Designing a minibinder against a putative gamma-glutamylcyclotransferase

A surface that mixes exposed hydrophobic groups with charges of both signs poses a chemical problem: a binder must cover the former without leaving the latter buried and unpaired. The site considered here, on a putative gamma-glutamylcyclotransferase from Serendipita, presented such a mixture across a helix, a strand edge and nearby loops.

Target sequence: MDFNPWQNSVSANSGSSEPQQIVEIATRSAFFYGTLIHPRVLRRVLGHAGTNLKIAPALLEGWVRHRVRGADFPAIISAKDSHDFFKTEADPASECVRGSYVTGLTFDDMKRLDRFESGYYELEVVEVTPLADLVSLGDLDIKTLVDPGLLKMTGGEQRAKVRVVTYAWSEPLSELEKEPWSFEDFVTQKLDVWG

Starting 89-residue binder: MSKAKKYSKETFRRIRDFLAEKLAGQYPSDEELDDEATAMTKQSIIRDGDLLILDFTGLKPKLSDEEYEELREVARNVAEEKGLDYEIR

Predicted structure:
Amino acid sequence: MDFNPWQNSVSANSGSSEPQQIVEIATRSAFFYGTLIHPRVLRRVLGHAGTNLKIAPALLEGWVRHRVRGADFPAIISAKDSHDFFKTEADPASECVRGSYVTGLTFDDMKRLDRFESGYYELEVVEVTPLADLVSLGDLDIKTLVDPGLLKMTGGEQRAKVRVVTYAWSEPLSELEKEPWSFEDFVTQKLDVWG
Amino acid sequence: MSKAKKYSKETFRRIRDFLAEKLAGQYPSDEELDDEATAMTKQSIIRDGDLLILDFTGLKPKLSDEEYEELREVARNVAEEKGLDYEIR
Repeated sequence: MDFNPWQNSVSANSGSSEPQQIVEIATRSAFFYGTLIHPRVLRRVLGHAGTNLKIAPALLEGWVRHRVRGADFPAIISAKDSHDFFKTEADPASECVRGSYVTGLTFDDMKRLDRFESGYYELEVVEVTPLADLVSLGDLDIKTLVDPGLLKMTGGEQRAKVRVVTYAWSEPLSELEKEPWSFEDFVTQKLDVWG
Repeated sequence: MSKAKKYSKETFRRIRDFLAEKLAGQYPSDEELDDEATAMTKQSIIRDGDLLILDFTGLKPKLSDEEYEELREVARNVAEEKGLDYEIR
């Protein structure tokens, strides 16, 4: 039952005989559901172009993305916690979060993400369904992250779920609003301030 | 509230303090030492529902084999003391 520990980086192929543990570089995969979905914000936080990173749109089920009171950034909590706190009825159709699945994050990358997230969030394991093949960060079409119609081509073959880390809300739930956070609104209204 | 959530703060502190002790003198300032020990700890503690994952494999390049095993023993000790459901790597 393996899930997202630090993963070994892709090693050189064929014709290489290398000591197992000396040449492996540990990397981590993560799910981003807020401002970091956008590559401009991600690159700024990481402090580099992300040339070794891969990205795909992805779906997280069983979680709800809420607005944070007085903030431009969102939070996710489990659907159970959301229903318990806000006294809402279970609705599987509304209990999913579209975001980005990013691979190849080094320890230093995660250190910068931790500083950006500060103390509002803790790392949690989640299972996400990639909605497209991984591409280089610079090859991502942002519309695939916001437009469900551009992702219908993946609906004929369900991709395997992957276990990754995400930054789940760790502050009092009273700081969240019942209303959902919109990535599309963020991109249109706030991206220039953040990116 | 699960024991993993309730005792994550104490687990964090114990692991962080161990790393700060082992890395003492390796950074230009106490602030940088504290920042690094904090980052190492935050990246090693991951919640999976009610299970606390104590995953130090990302720290292997930063520690000697002996330091790595000592860290795992510290983590095991605090998890046992607090009666946590945990998995250590």

No experiment stands behind these structures or outcomes; all are computed predictions. Each mutant was made from, and compared with, the current lead, initially the starting binder. Substitutions came in pairs, so their individual effects could only be inferred. Residues belong to the binder unless identified as the target's.

Mutant 1. Ala39 to Ile with Arg47 to Ala ranked lower. In the first strand, Ala47 kept the backbone hydrogen bonds to target Leu123 and Val125 but lost the packing and salt bridge with target Glu124. Ile39, in the second helix, added target Arg115 to its contact with target Lys111. The missing ion pair may have outweighed that gain.

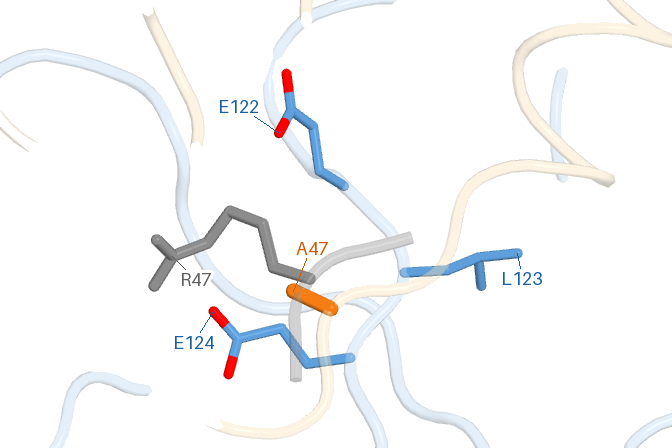
Arg47 to Ala beside target Glu122, Leu123 and Glu124, with the old side chain gray, the new one orange and target residues blue. Throughout, dashed lines are the polar contacts of just the one model drawn; the description keeps to bonds found in a majority of the models.

Mutant 2. Thr38 to Ser with Arg89 to Leu increased predicted affinity. The terminal arginine had only grazed target Phe3 and Pro5, whereas leucine rested against the proline ring, plausibly a better nonpolar match. Position 38 made no lasting contact in either form. Elsewhere, Ser8 gained a hydrogen bond to target Glu122, and Asp55 a salt bridge to target Arg28. This mutant became the current lead.

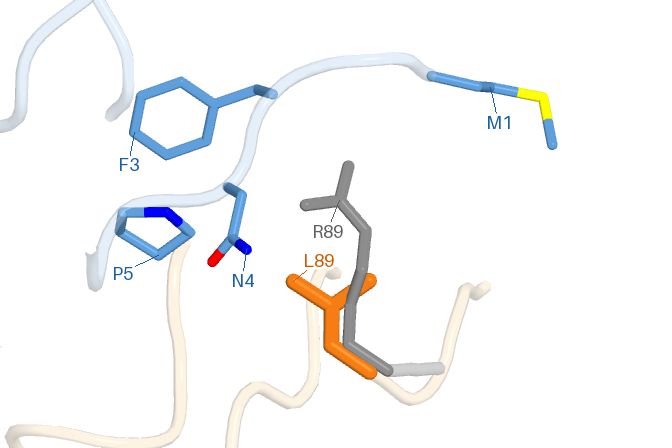
Arg89 to Leu near target Met1, Phe3, Asn4 and Pro5.

Mutant 3. Lys5 to Gln with Glu36 to Lys was predicted to diminish binding sharply. Glu36, in the second helix, had formed a salt bridge with target Lys111, and the substitution put two positive charges together instead. Repulsion was the likely cause, since Lys5 had only brushed target Asp81.

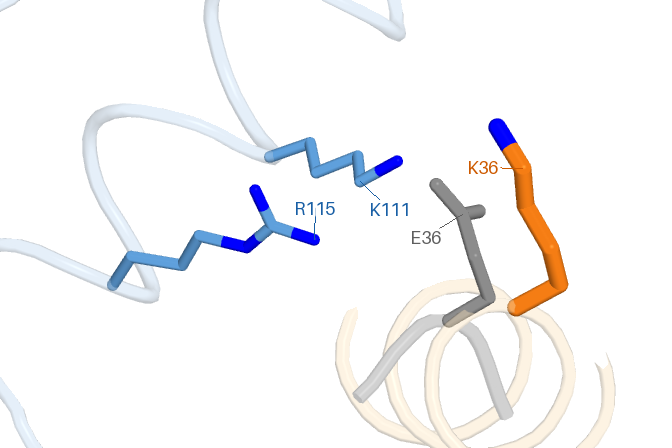
Glu36 to Lys beside target Lys111 and Arg115.

Mutant 4. Gln43 to Phe with Asp55 to Tyr ranked far lower. Gln43, in the second helix, had hydrogen-bonded to target Arg28, Asp114 and the Met110 backbone while lying against target Phe107. Phenylalanine, lacking a polar group, held no steady contact. Tyr55 lost the loop's salt bridge to target Arg28 and met target Val23 as the binder adopted a different pose.

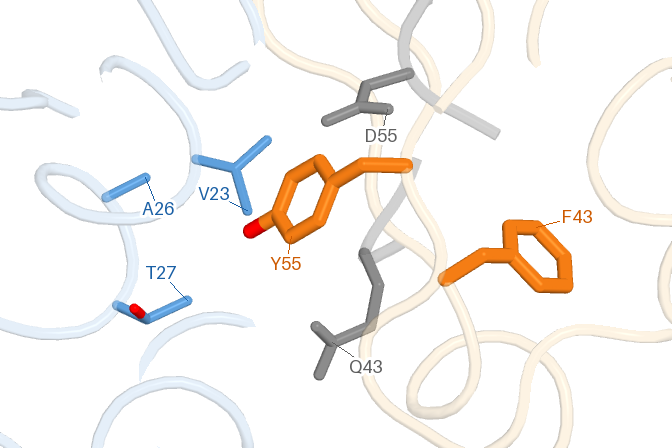
Gln43 to Phe and Asp55 to Tyr with target Val23, Ala26 and Thr27, the old binder overlaid on the new pose.

Mutant 5. With Gln43 to Leu and Asp48 to Gln, predicted binding was much weaker. Leucine preserved the packing against target Phe107 and Met110 but could not supply the amide's hydrogen bonds. In the first strand, Gln48 replaced the salt bridge to target Arg163 with a hydrogen bond. Either polar loss could have been costly.

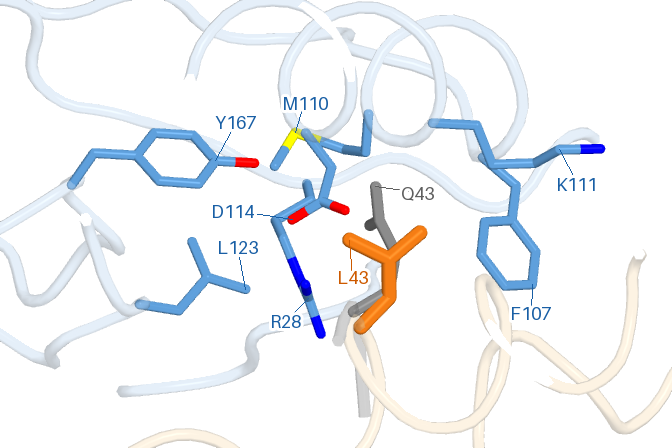
Gln43 to Leu among target Arg28, Phe107, Met110, Lys111 and Asp114.

Mutant 6. Arg47 to Lys with Lys62 to Met ranked about the same. Lys47 retained the strand pairing and the salt bridge to target Glu124, though not that to target Glu122. In the third helix, methionine lay against target Phe107 as lysine had. The essential chemistry apparently survived, but neither substitution was carried forward.

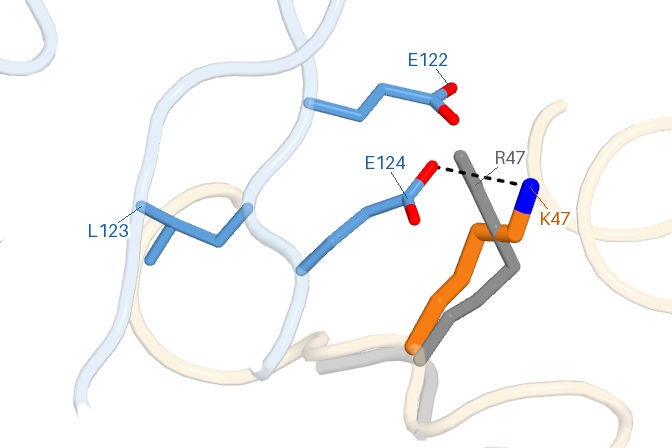
Arg47 to Lys alongside target Glu122, Leu123 and Glu124.

Mutant 7. Glu36 to Asp with Leu59 to Phe left predicted affinity essentially unchanged. The shorter acid still reached target Lys111, suggesting that charge mattered more than length. Phe59 took over leucine's contact with target Phe107 from the third helix. The current lead was retained.

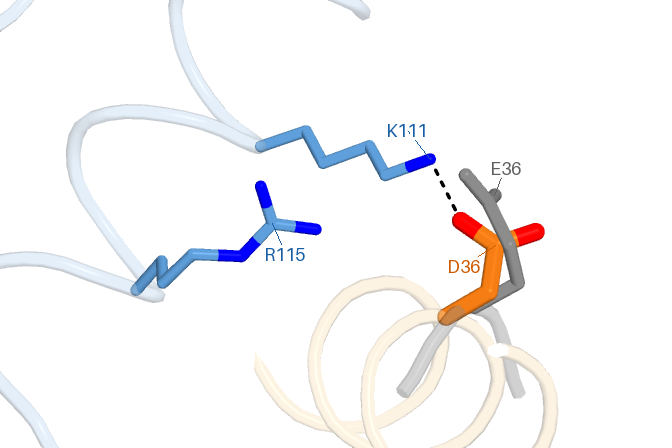
Glu36 to Asp beside target Lys111 and Arg115.

Mutant 8. Ala39 to Gly with Leu89 to Phe ranked about level and was not adopted. Glycine gave up the contact with target Lys111, and Phe89 lay against target Asn4 instead of Pro5. Ile53 now touched that proline, perhaps compensating.

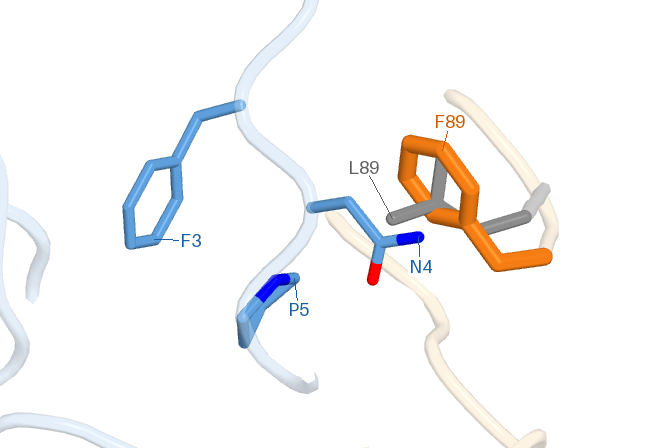
Leu89 to Phe near target Phe3, Asn4 and Pro5.

Mutant 9. Gln43 to Leu with Glu87 to Asp greatly decreased predicted affinity. The binder docked differently, and the network around position 43 gave way to a backbone hydrogen bond with target Lys111. Position 87, in the third strand, was peripheral before and after, making the lost glutamine the likelier cause.

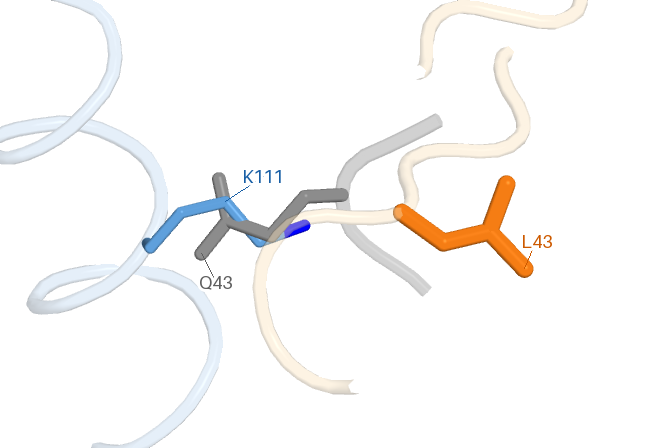
Gln43 to Leu near target Lys111, the old binder overlaid on the new pose.

Mutant 10. Glu36 to Ile with Asp48 to Tyr ranked lower. The salt bridges from these positions to target Lys111 and Arg163 disappeared, and the binder shifted. Tyrosine hydrogen-bonded to that arginine and touched target Ile22 and Val125, apparently too little to repay the loss of both acids.

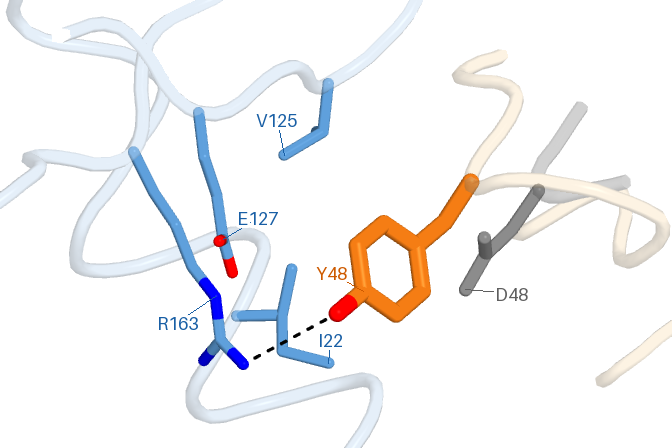
Asp48 to Tyr among target Ile22, Val125, Glu127 and Arg163.

Mutant 11. For Gln43 to Tyr with Ile46 to Tyr, predicted binding was far weaker. Tyr43 still lay against the target helix but lacked glutamine's side-chain hydrogen bonds. In the first strand, Tyr46 kept target Pro5 and Leu123 as neighbours but exchanged target Glu124 and Val165 for Val125. Either ring may have been too bulky for its place.

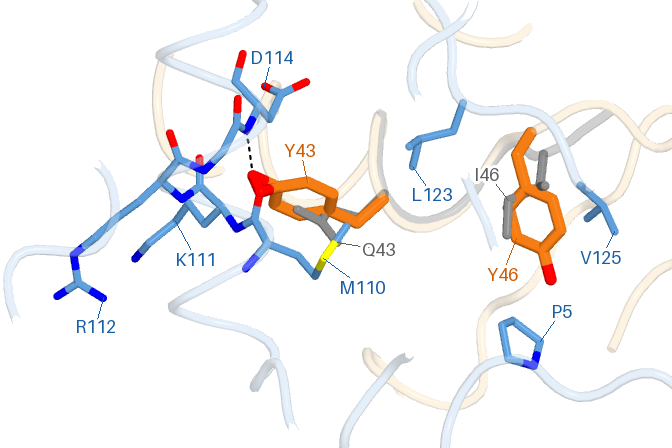
Gln43 to Tyr and Ile46 to Tyr with target Pro5, Met110, Asp114, Leu123 and Val125.

Mutant 12. Arg47 to Lys with Asp48 to Tyr ranked far lower. Strand pairing persisted, but the salt bridges to target Glu124 and Arg163 were lost. The binder moved, and the Gln43 backbone let go of target Arg28. Because Lys47 had been tolerated in mutant 6, suspicion fell on the tyrosine or the combination.

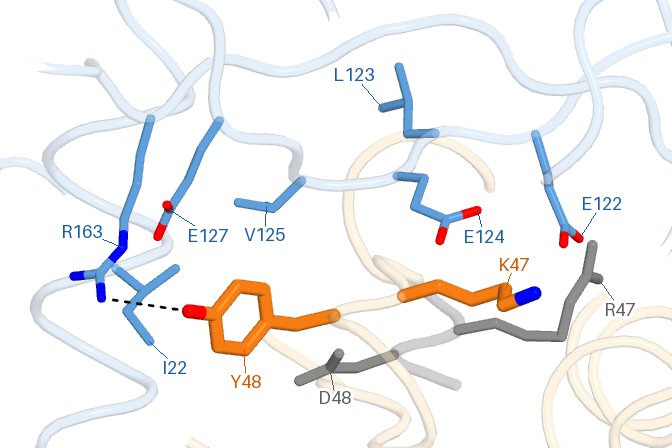
Arg47 to Lys and Asp48 to Tyr with target Ile22, Glu122, Glu124, Val125 and Arg163.

Mutant 13. Asp35 to Asn with Asp55 to Asn was predicted to diminish binding. Position 35, in the second helix, remained at the margin of target Arg115. Asn55 settled against target Trp6, giving up target Pro5 and the salt bridge to target Arg28. The second helix also lost packing against target Phe107, Met110 and Lys111, which may have contributed.

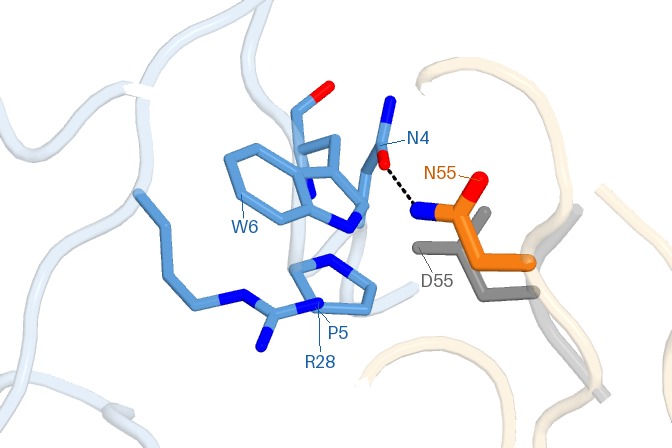
Asp55 to Asn near target Asn4, Pro5, Trp6 and Arg28.

Mutant 14. Met40 to Tyr with Ile45 to Trp sharply decreased predicted affinity. Local contacts did not explain this: position 40 still met target Phe107, and position 45 still only skimmed target Leu123. The larger rings may have forced the accompanying shift in pose, which broke hydrogen bonds from Ser8 and Lys42 to the target.

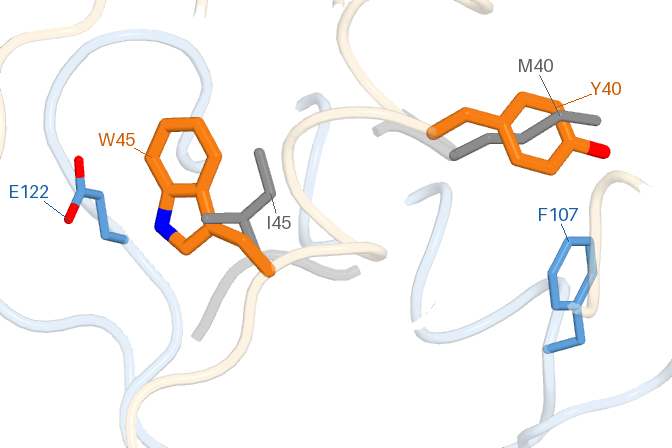
Met40 to Tyr and Ile45 to Trp with target Phe107 and Glu122.

Mutant 15. Asp35 to Gly with Lys62 to Tyr was predicted to boost binding. Tyrosine kept the contact with target Phe107 and added a hydrogen bond to target Lys111; an uncharged ring with a hydroxyl plausibly suited both neighbours. Gly35 stayed peripheral. Elsewhere, Lys9 gained hydrogen bonds to target Ser170 and Glu32 paired with target Arg115, although Asp55 lost its salt bridge. This mutant became the current lead.

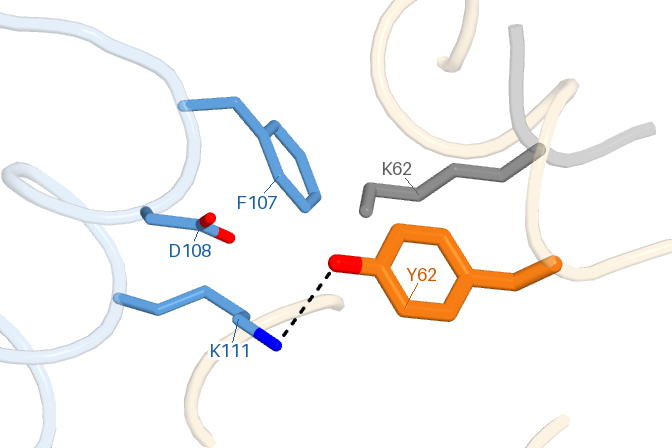
Lys62 to Tyr beside target Phe107, Asp108 and Lys111.

Mutant 16. Ser8 to Lys with Glu32 to Gln ranked far lower. In the first helix, Lys8 turned a hydrogen bond with target Glu122 into a salt bridge, but neighbouring Lys9 lost its bonds to target Ser170. Neutral Gln32 no longer held target Arg115. These losses seemingly exceeded the value of the new ion pair.

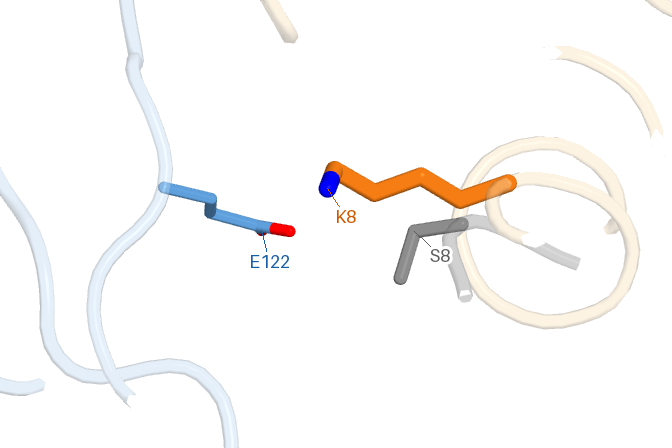
Ser8 to Lys beside target Glu122.

Mutant 17. With Lys9 to Arg and Asp48 to Glu, predicted binding was much weaker. Lys9 had formed salt bridges with target Glu122 and Glu171 and hydrogen bonds with target Ser170, whereas arginine merely grazed target Glu171. Glu48 kept aspartate's partners, so the likelier explanation was that the broad guanidinium group fitted poorly at position 9.

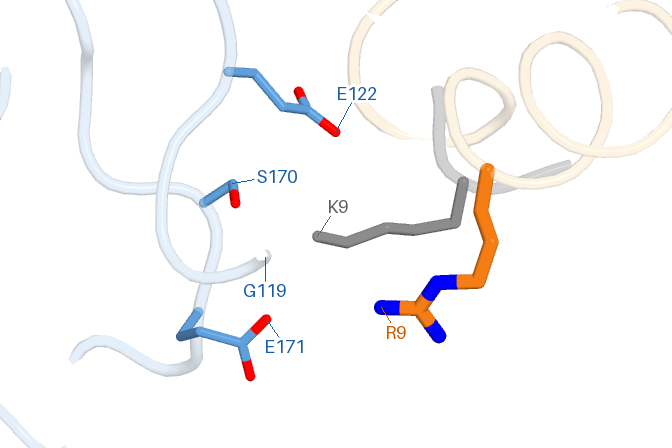
Lys9 to Arg among target Gly119, Glu122, Ser170 and Glu171.

The best design overall was mutant 15, which carried Asp35 to Gly, Thr38 to Ser, Lys62 to Tyr and Arg89 to Leu. It ranked far higher than the starting binder, and its interface was predicted with confidence.

Final sequence: MSKAKKYSKETFRRIRDFLAEKLAGQYPSDEELDGEASAMTKQSIIRDGDLLILDFTGLKPYLSDEEYEELREVARNVAEEKGLDYEIL

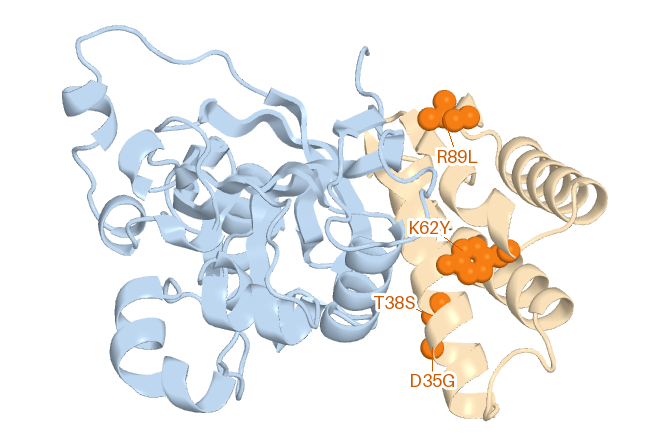
The final complex, with the target pale blue, the binder pale orange and side chains that differ from the start as orange spheres.

Against the target helix, the predictions favored glutamine at binder position 43, able both to pack and to hydrogen-bond, and acids at 32 and 36 facing target Arg115 and Lys111. Along the target strand edge, they favored backbone pairing supported by an aliphatic Ile46, a positive charge at 47 and Asp48 opposite target Arg163. Around this core, the preferred arrangement placed Ser8 and Lys9 near target Glu122, a hydrophobic residue at 59 and tyrosine at 62 against target Phe107, and Asp55 and Leu89 beside target Pro5.

The predictions disfavored mutants that replaced Gln43, removed or reversed paired charges, or brought large rings into positions 40, 45 and 46. Even conserving a charge appeared insufficient where, as with Lys9, one side chain served several partners at once.